# Fitting a nanobody to a bacterial DUF7660 protein

The surface this nanobody covers on its target, a bacterial DUF7660 domain-containing protein, is mostly helical. Acidic side chains lie beside a patch of aromatic and aliphatic ones, and the chain's final tyrosine and glutamate complete the site.

Target sequence: MNELNKKVQEIETREDFLCFMRMLINDINNNKWENNTLLNYLEGIEGWVDDMDGYFKNIKDFDALGKIENNQLDWKILAKIFLAATIYE

Starting nanobody: ELQLVESGGGLVQAGGSLTVSCAASGFTFRGRAMGWSRQAPGKERELVAAIRKGGETYYADTVKGRFTISRDNAKNTLYLQMNSLKPEDTAMYYCAKFYLGPGDTVPYWGQGTQVTVSG

A model of the two together, with the target as the first chain:
């Protein structure tokens, strides 16, 4: 999980995102996720996307906040959604 | 607009009981972990209790057995029942919503409600 957090901050390209996703897929096999059913994971995605503007505002990540407010995503924000979904409630 | 509004604080004698409440709006309350923190004068803010969407609870050792966190999802309300109160429980009590990220937990706080335990 700590390695995934560091990796997500480094994402810039589609290829970076795919590398991150391979790490995330491997992580479910080696670590316990709180949201470890398909239903719980999908609910985690929905919950994080619903709340994530508040998160980015709170940590003062105004670049991410600006993109979300403009209905835009980048590879880093997408990866953060998949990572947060492992635990978010 | 996200809002957490605490109420129910007041003055109570040592050994007494008090319930504080938090009215939540602007987010999907029933699907989120919630909690209570407190801050006494000159001290750091301390997580006192938390409750997950499925009802699992956490309590700080200093309040375990005396405090009970609960939620009413129909009313979007979080509760903290405080029993056997001690003067050291005197603090501003804050309702918290957590942005639970991997590797970090970022709280959003309400305005707080003052609990003062005398004697």
């Amino acid at each position: 999980m700590n390695e995934l957090n560091k990796k997500v901050q480094e994402i810039e390209t589609r290829e970076d995102f795919l590398c991150f996703m391979r790490m995330l897929i491997n992580d479910i096999n080696n670590n316990k996720w709180e949201n470890n059913t398909l239903l719980n994971y999908l609910e985690g995605i929905e919950g994080w996307v619903d709340d994530m503007d508040g998160y980015f505002k709170n940590i003062k990540d105004f670049d991410a906040l600006g993109k979300i407010e403009n209905n835009q995503l980048d590879w880093k924000i997408l990866a953060k959604i998949f990572l947060a979904a492992t635990i978010y409630e | 607009e996200l809002q957490l509004v605490e109420s129910g604080g007041g003055l109570v004698q040592a050994g007494g009981s008090l319930t504080v409440s938090c009215a939540a709006s602007g987010f999907t309350f029933r699907g989120r972990a919630m909690g209570w923190s407190r801050q006494a004068p000159g001290k750091e803010r301390e997580l006192v209790a938390a409750i997950r969407k499925g009802g699992e609870t956490y309590y700080a050792d200093t309040v375990k057995g005396r405090f009970t966190i609960s939620r009413d999802n129909a009313k979007n309300t979080l509760y903290l029942q405080m029993n056997s109160l001690k003067p050291e429980d005197t603090a501003m009590y804050y309702c918290a919503k957590f942005y639970l990220g991997p590797g970090d937990t970022v709280p959003y706080w309400g305005q707080g409600t003052q609990v003062t335990v005398s004697g």

Residues are numbered sequentially along each chain, not by an antibody scheme. Every structure and every verdict on binding here is predicted rather than measured.

At the start, the binder's R32, R52, K53 and K97 pair with target acids, while its third binding loop, CDR3, lies across the target's Y55, A84 and Y88. This design is the current lead until a trial improves on it.

## Trial 1: A33E

What happens when a small CDR1 alanine becomes glutamate? Computed binding goes down. A33 rests against the target's E89, whereas the variant finds no reliable placement. Crowding is a plausible cause, perhaps compounded by putting two acids together.

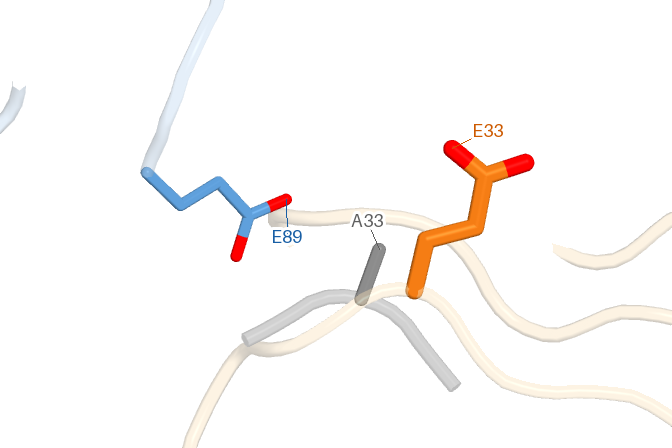
A33E beside the target's E89, with the old side chain gray, the new one orange and target residues blue. Throughout, dashed lines are the polar contacts of just the one model drawn; a bond that most other predictions lack is treated as absent in the text.

## Trial 2: F98L

Does position 98 in CDR3 do better with phenylalanine or leucine? Leucine is predicted to strengthen binding, and F98L joins the current lead. Phenylalanine grazes the target's Y88 and E89, leucine only Y88. The binder's L100 moves from target Y88 to E89, and its R32 leaves target G47, so the benefit may come indirectly from how the loops settle.

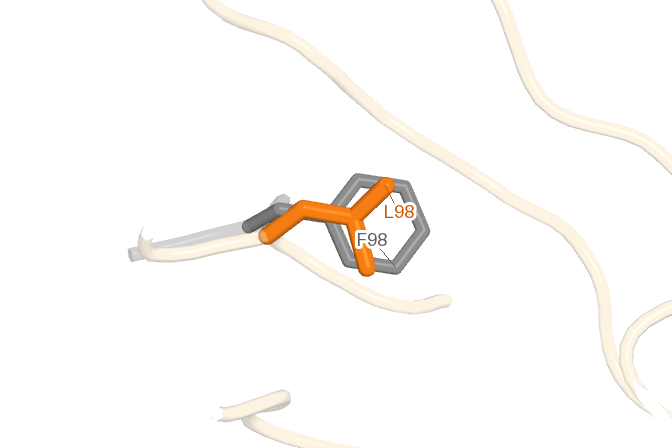
F98L, with no target residue near enough to draw.

## Trial 3: R30S

How does the binder respond when serine replaces this CDR1 arginine? Computed binding falls sharply. Neither residue holds a steady contact with the target. The binder's L100 loses touch with target E89, but that hardly explains so large a drop.

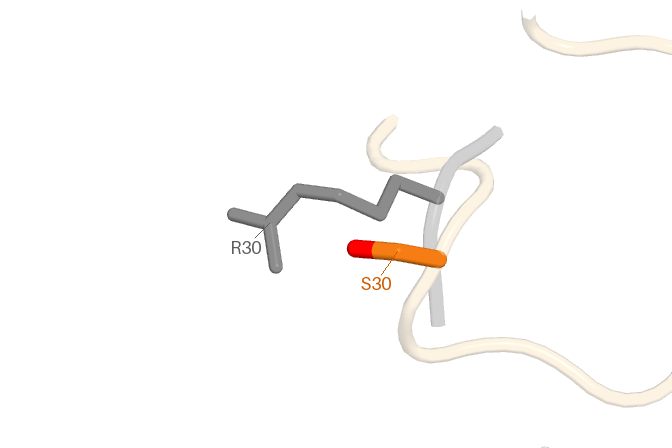
R30S, with no target residue in drawing range.

## Trial 4: A33K

What about a positive charge at CDR1 position 33? The mutation is computed to be unfavorable. Lysine presses against the target's E89, which alanine only brushes in the current lead, and binder P102 gains contact with target A84. Since both charges lose to alanine, this position probably prefers a small side chain.

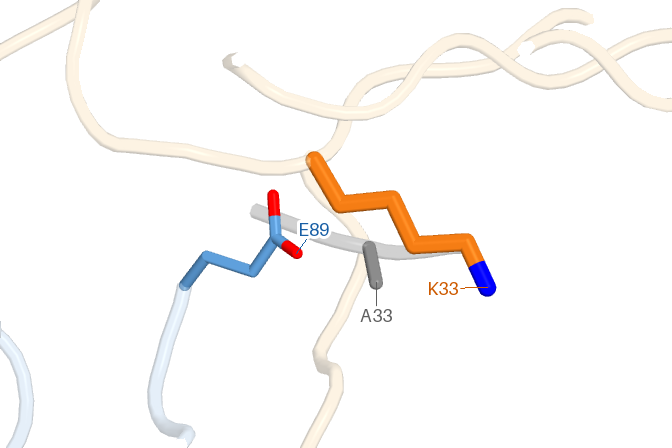
A33K beside the target's E89.

## Trial 5: F29I

Can isoleucine stand in for phenylalanine in CDR1? The swap is predicted to weaken binding greatly. F29 has no lasting target contact, yet the variant cannot be placed with confidence. The ring may support the loop from within.

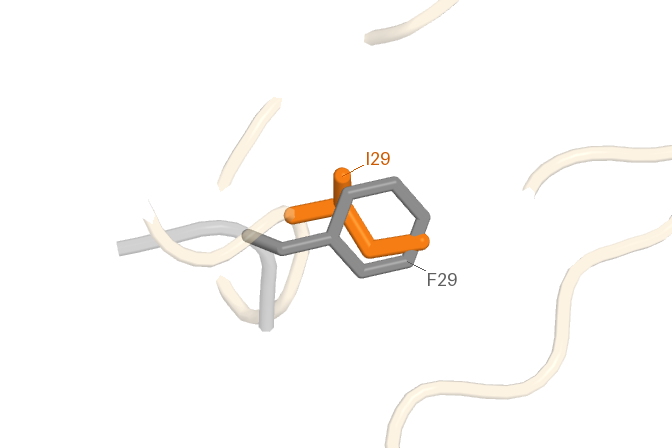
F29I laid onto the earlier design's pose, with no target residue close enough to show.

## Trial 6: L98K

What does lysine do at CDR3 position 98? Computed binding goes far down. The light touch on target Y88 disappears and the binder shifts. Its T28 and R32 gain hydrogen bonds, but its K97 loses the salt bridge to target D51, and its R52 and K53 lose contacts with target E89. A nonpolar residue here may help position the loops.

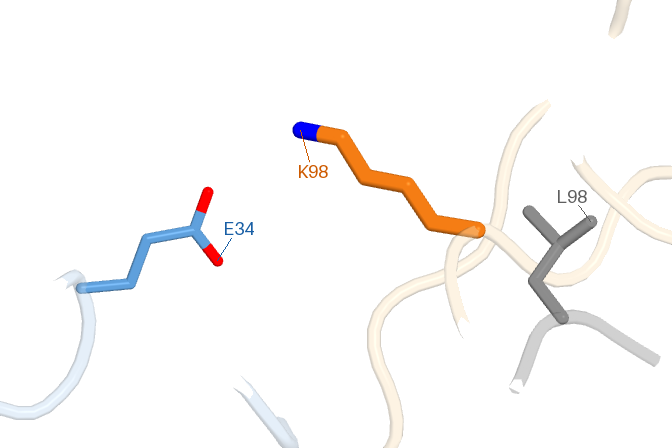
L98K with the target's E34.

## Trial 7: G101L

What follows when a CDR3 glycine becomes leucine? Computed binding goes up, and G101L is carried forward. Glycine merely skims the target's I87, while leucine nestles against its W48, Y55, K80 and A84. Binder R32 and P102 also gain contact with target G47 and I87, respectively. Covering this largely hydrophobic patch is the likely benefit.

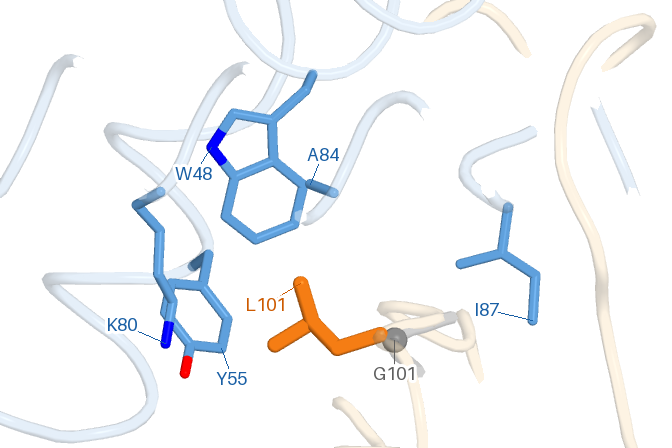
G101L among the target's W48, Y55, K80, A84 and I87.

## Trial 8: R52G and V106W

How does removing a CDR2 side chain combine with enlarging one in CDR3? The pair is computed to be highly unfavorable. Glycine gives up R52's salt bridges to the target's E34 and E89, while tryptophan keeps valine's contact with target Y55 and adds I59. The lost charge pairing is a natural suspect, but neither mutation is tested alone.

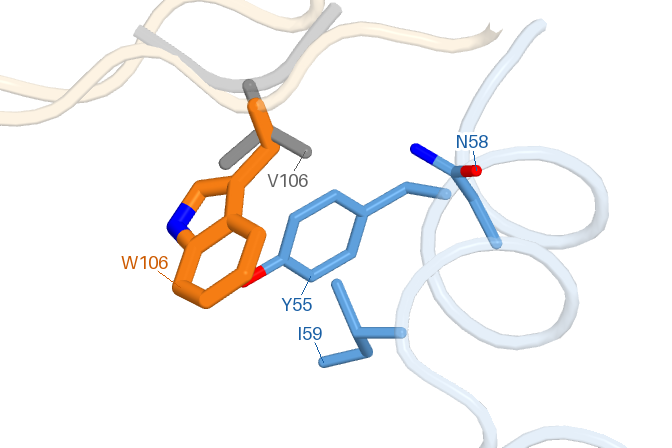
V106W with the target's Y55, N58 and I59.

## Trial 9: L101Y

Does tyrosine suit CDR3 position 101? It is predicted to weaken binding substantially. Tyrosine keeps leucine's partners, adds the target's I87 and Y88, and hydrogen-bonds to its K80. However, the binder shifts, and its T28 and R32 lose their bonds to target D50 as new polar contacts form elsewhere. The ring may be too bulky for the earlier arrangement, so extra contacts need not mean a better fit.

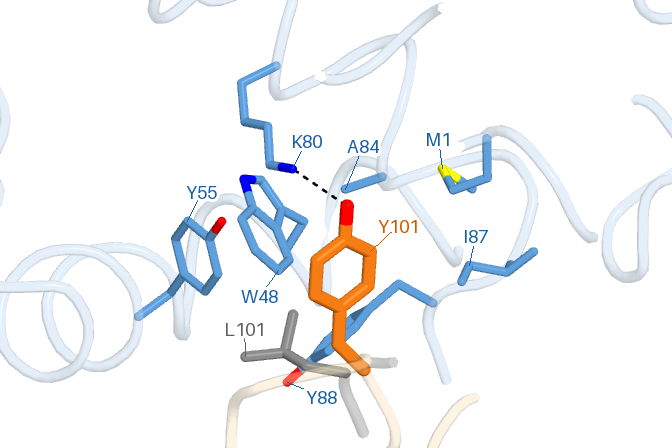
L101Y with the target's M1, W48, Y55, K80, A84, I87 and Y88, the old binder laid onto the new pose.

## Trial 10: R32K and Y99L

What comes of lysine at CDR1 position 32 together with leucine at CDR3 position 99? Computed binding drops steeply, and no dependable complex emerges. In the current lead, R32 forms salt bridges with the target's D50 and D51, and Y99 lies against its W48, G54, Y55, N58 and Y88. Losing either arginine's forked tip or tyrosine's ring could matter, and this trial cannot separate them.

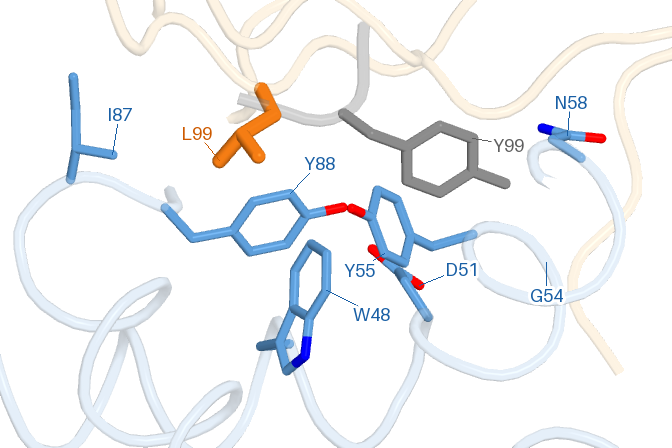
Y99L with the target's W48, D51, G54, Y55, N58, I87 and Y88.

## Trial 11: L101P

How does proline fare at position 101? It is computed to be strongly unfavorable, leaving the binder's placement uncertain. Proline restricts the backbone and probably cannot match leucine's reach toward the target's W48, Y55 and A84.

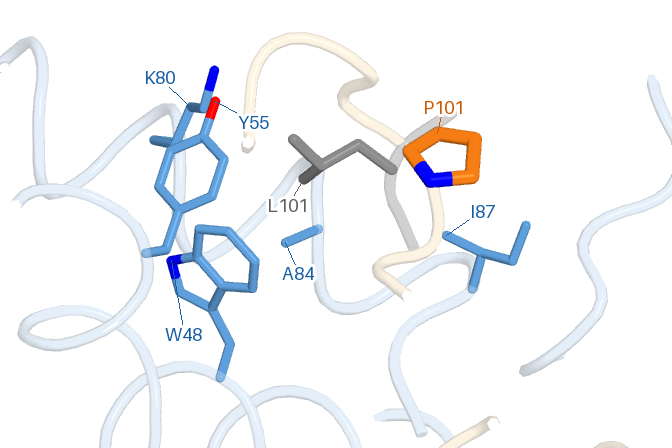
L101P laid onto the earlier design's pose, with the target's W48, Y55, K80, A84 and I87.

## Trial 12: Y99L

What does Y99L do by itself? Computed binding goes down by a wide margin. Leucine retains the target's Y55 and Y88 but loses W48, G54 and N58, and binder P107 loses its hydrogen bond to that same N58. The broad ring seems necessary to span this surface. The effect of R32K alone remains unknown.

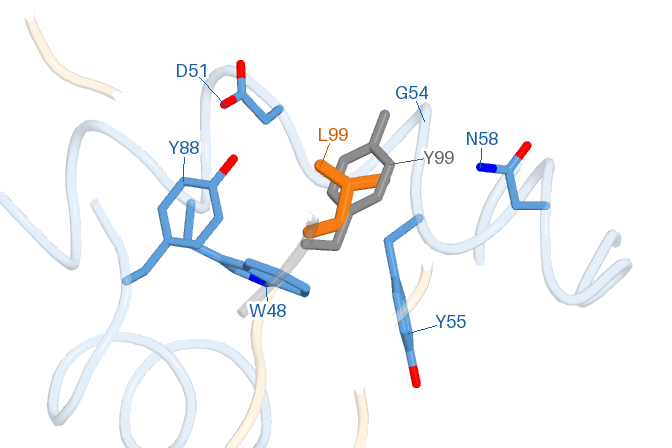
Y99L with the target's W48, D51, G54, Y55, N58 and Y88.

## Trial 13: P107S

What if serine replaces the proline late in CDR3? The mutation is predicted to weaken binding severely. P107's backbone hydrogen-bonds to the target's N58, while the variant has no convincing bound arrangement. Serine could make the same bond, so proline's contribution may be its rigidity.

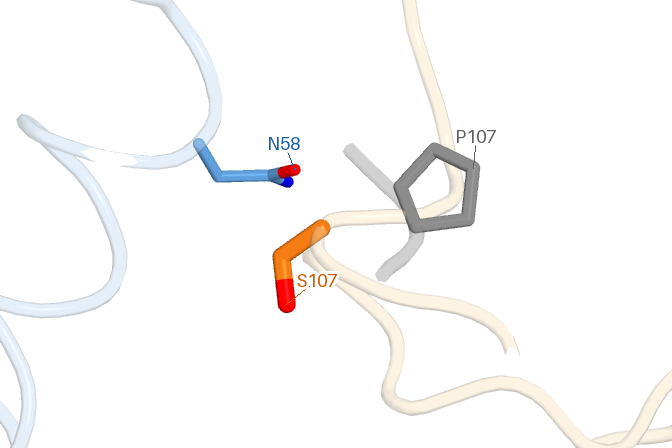
P107S laid onto the earlier design's pose, beside the target's N58.

## Trial 14: G31M and Y108I

How do methionine in CDR1 and isoleucine at the end of CDR3 work together? They send computed binding far down. Position 31 still grazes the target's E89, position 108 still meets its N58, and binder Y99 gains contact with target D51. These contacts do not explain the loss, and neither mutation can be singled out.

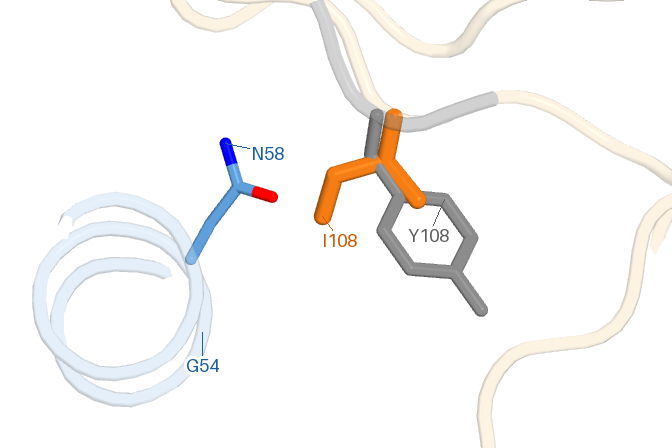
Y108I with the target's G54 and N58.

## Trial 15: K53Y

What changes when a CDR2 lysine becomes tyrosine? Computed binding stays about level, and the current lead keeps K53. Lysine leans on the target's E89 and makes a backbone hydrogen bond to it, whereas tyrosine only brushes it. The binder's R32 and R52 also lose some packing, so these particular contacts appear dispensable.

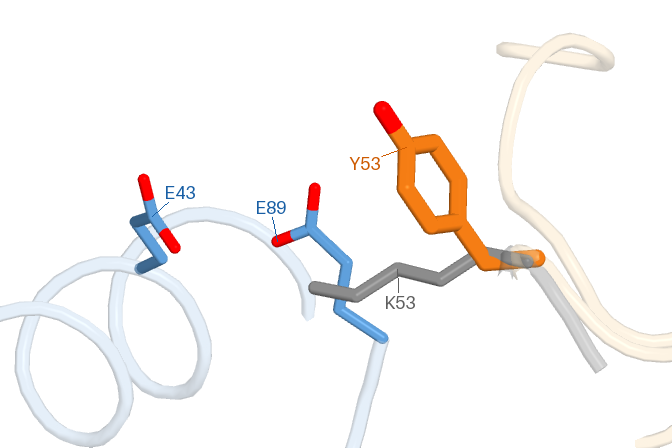
K53Y with the target's E43 and E89.

## Trial 16: D104G

What is the effect of trading a CDR3 aspartate for glycine? It is computed to be favorable, and D104G enters the current lead. At this stage neither residue steadily touches the target. Binder Y99 gains a hydrogen bond to the backbone of target Y55 while leaving target G54, and binder R32 loses packing against target E89. Glycine may let the loop relax, or shedding negative charge may help near an acidic target.

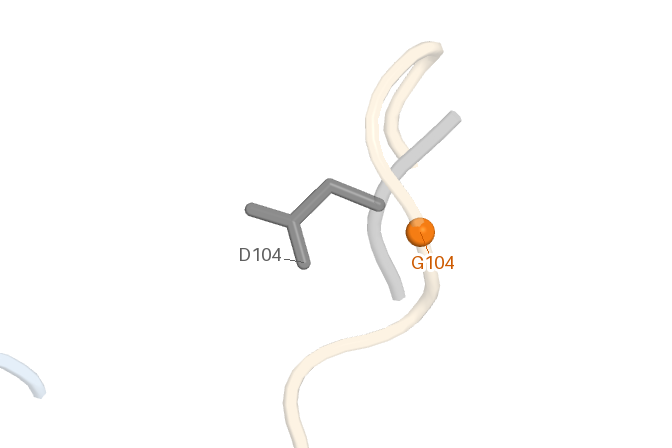
D104G, with no target residue near enough to draw.

## Trial 17: T28N and R30S

What happens when R30S returns alongside a second CDR1 mutation, T28N? Together they are predicted to strengthen binding, and both are kept. T28's hydrogen bond to the target's D50 gives way to a glancing touch, and position 30 still has no steady partner, so the contacts leave the gain unexplained. R30S alone does badly on an earlier lead, and the difference could reflect T28N or the mutations adopted in between.

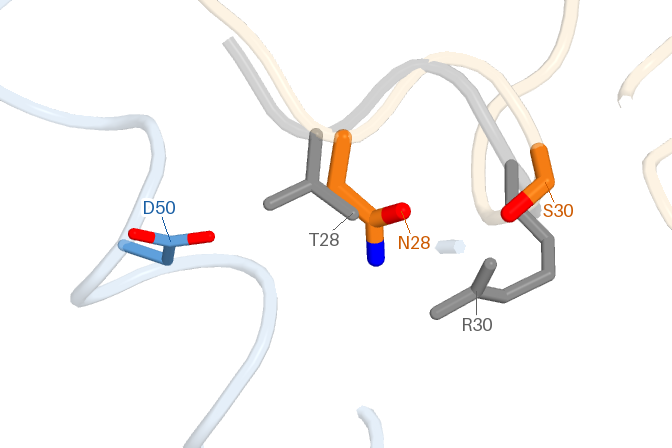
T28N and R30S with the target's D50.

## The resulting design and what the target wants

The best design overall carries T28N, R30S, F98L, G101L and D104G. Its computed binding is far above that of the start, and its interface is predicted with confidence.

Final sequence: ELQLVESGGGLVQAGGSLTVSCAASGFNFSGRAMGWSRQAPGKERELVAAIRKGGETYYADTVKGRFTISRDNAKNTLYLQMNSLKPEDTAMYYCAKLYLLPGGTVPYWGQGTQVTVSG

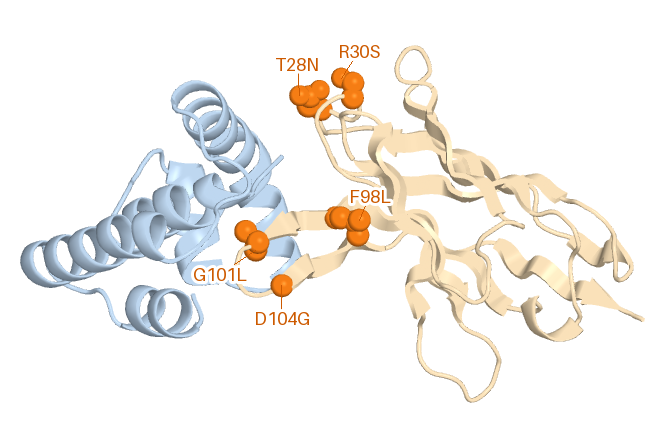
The whole final complex, with the target pale blue, the binder pale orange and side chains that differ from the start as orange spheres.

The predictions favor positive side chains facing the target's acids: binder R32 against D50 and D51, binder R52 against E34 and E89, and binder K97 against D51. On the hydrophobic patch around the target's W48, Y55 and A84, they favor a binder with an aromatic ring at 99 and a medium aliphatic side chain at 101, where leucine beats glycine, proline and tyrosine. The binder's P102 and V106 extend that cover, while its P107 and Y108 meet target N58.

Around these contacts, the predictions favor a binder with phenylalanine at 29, a small residue at 33, leucine at 98 and glycine at 104. They argue against long charged residues at 33, lysine at 98, leucine at 99 and serine at 107, and they support S30 only in the combination where it appears with N28.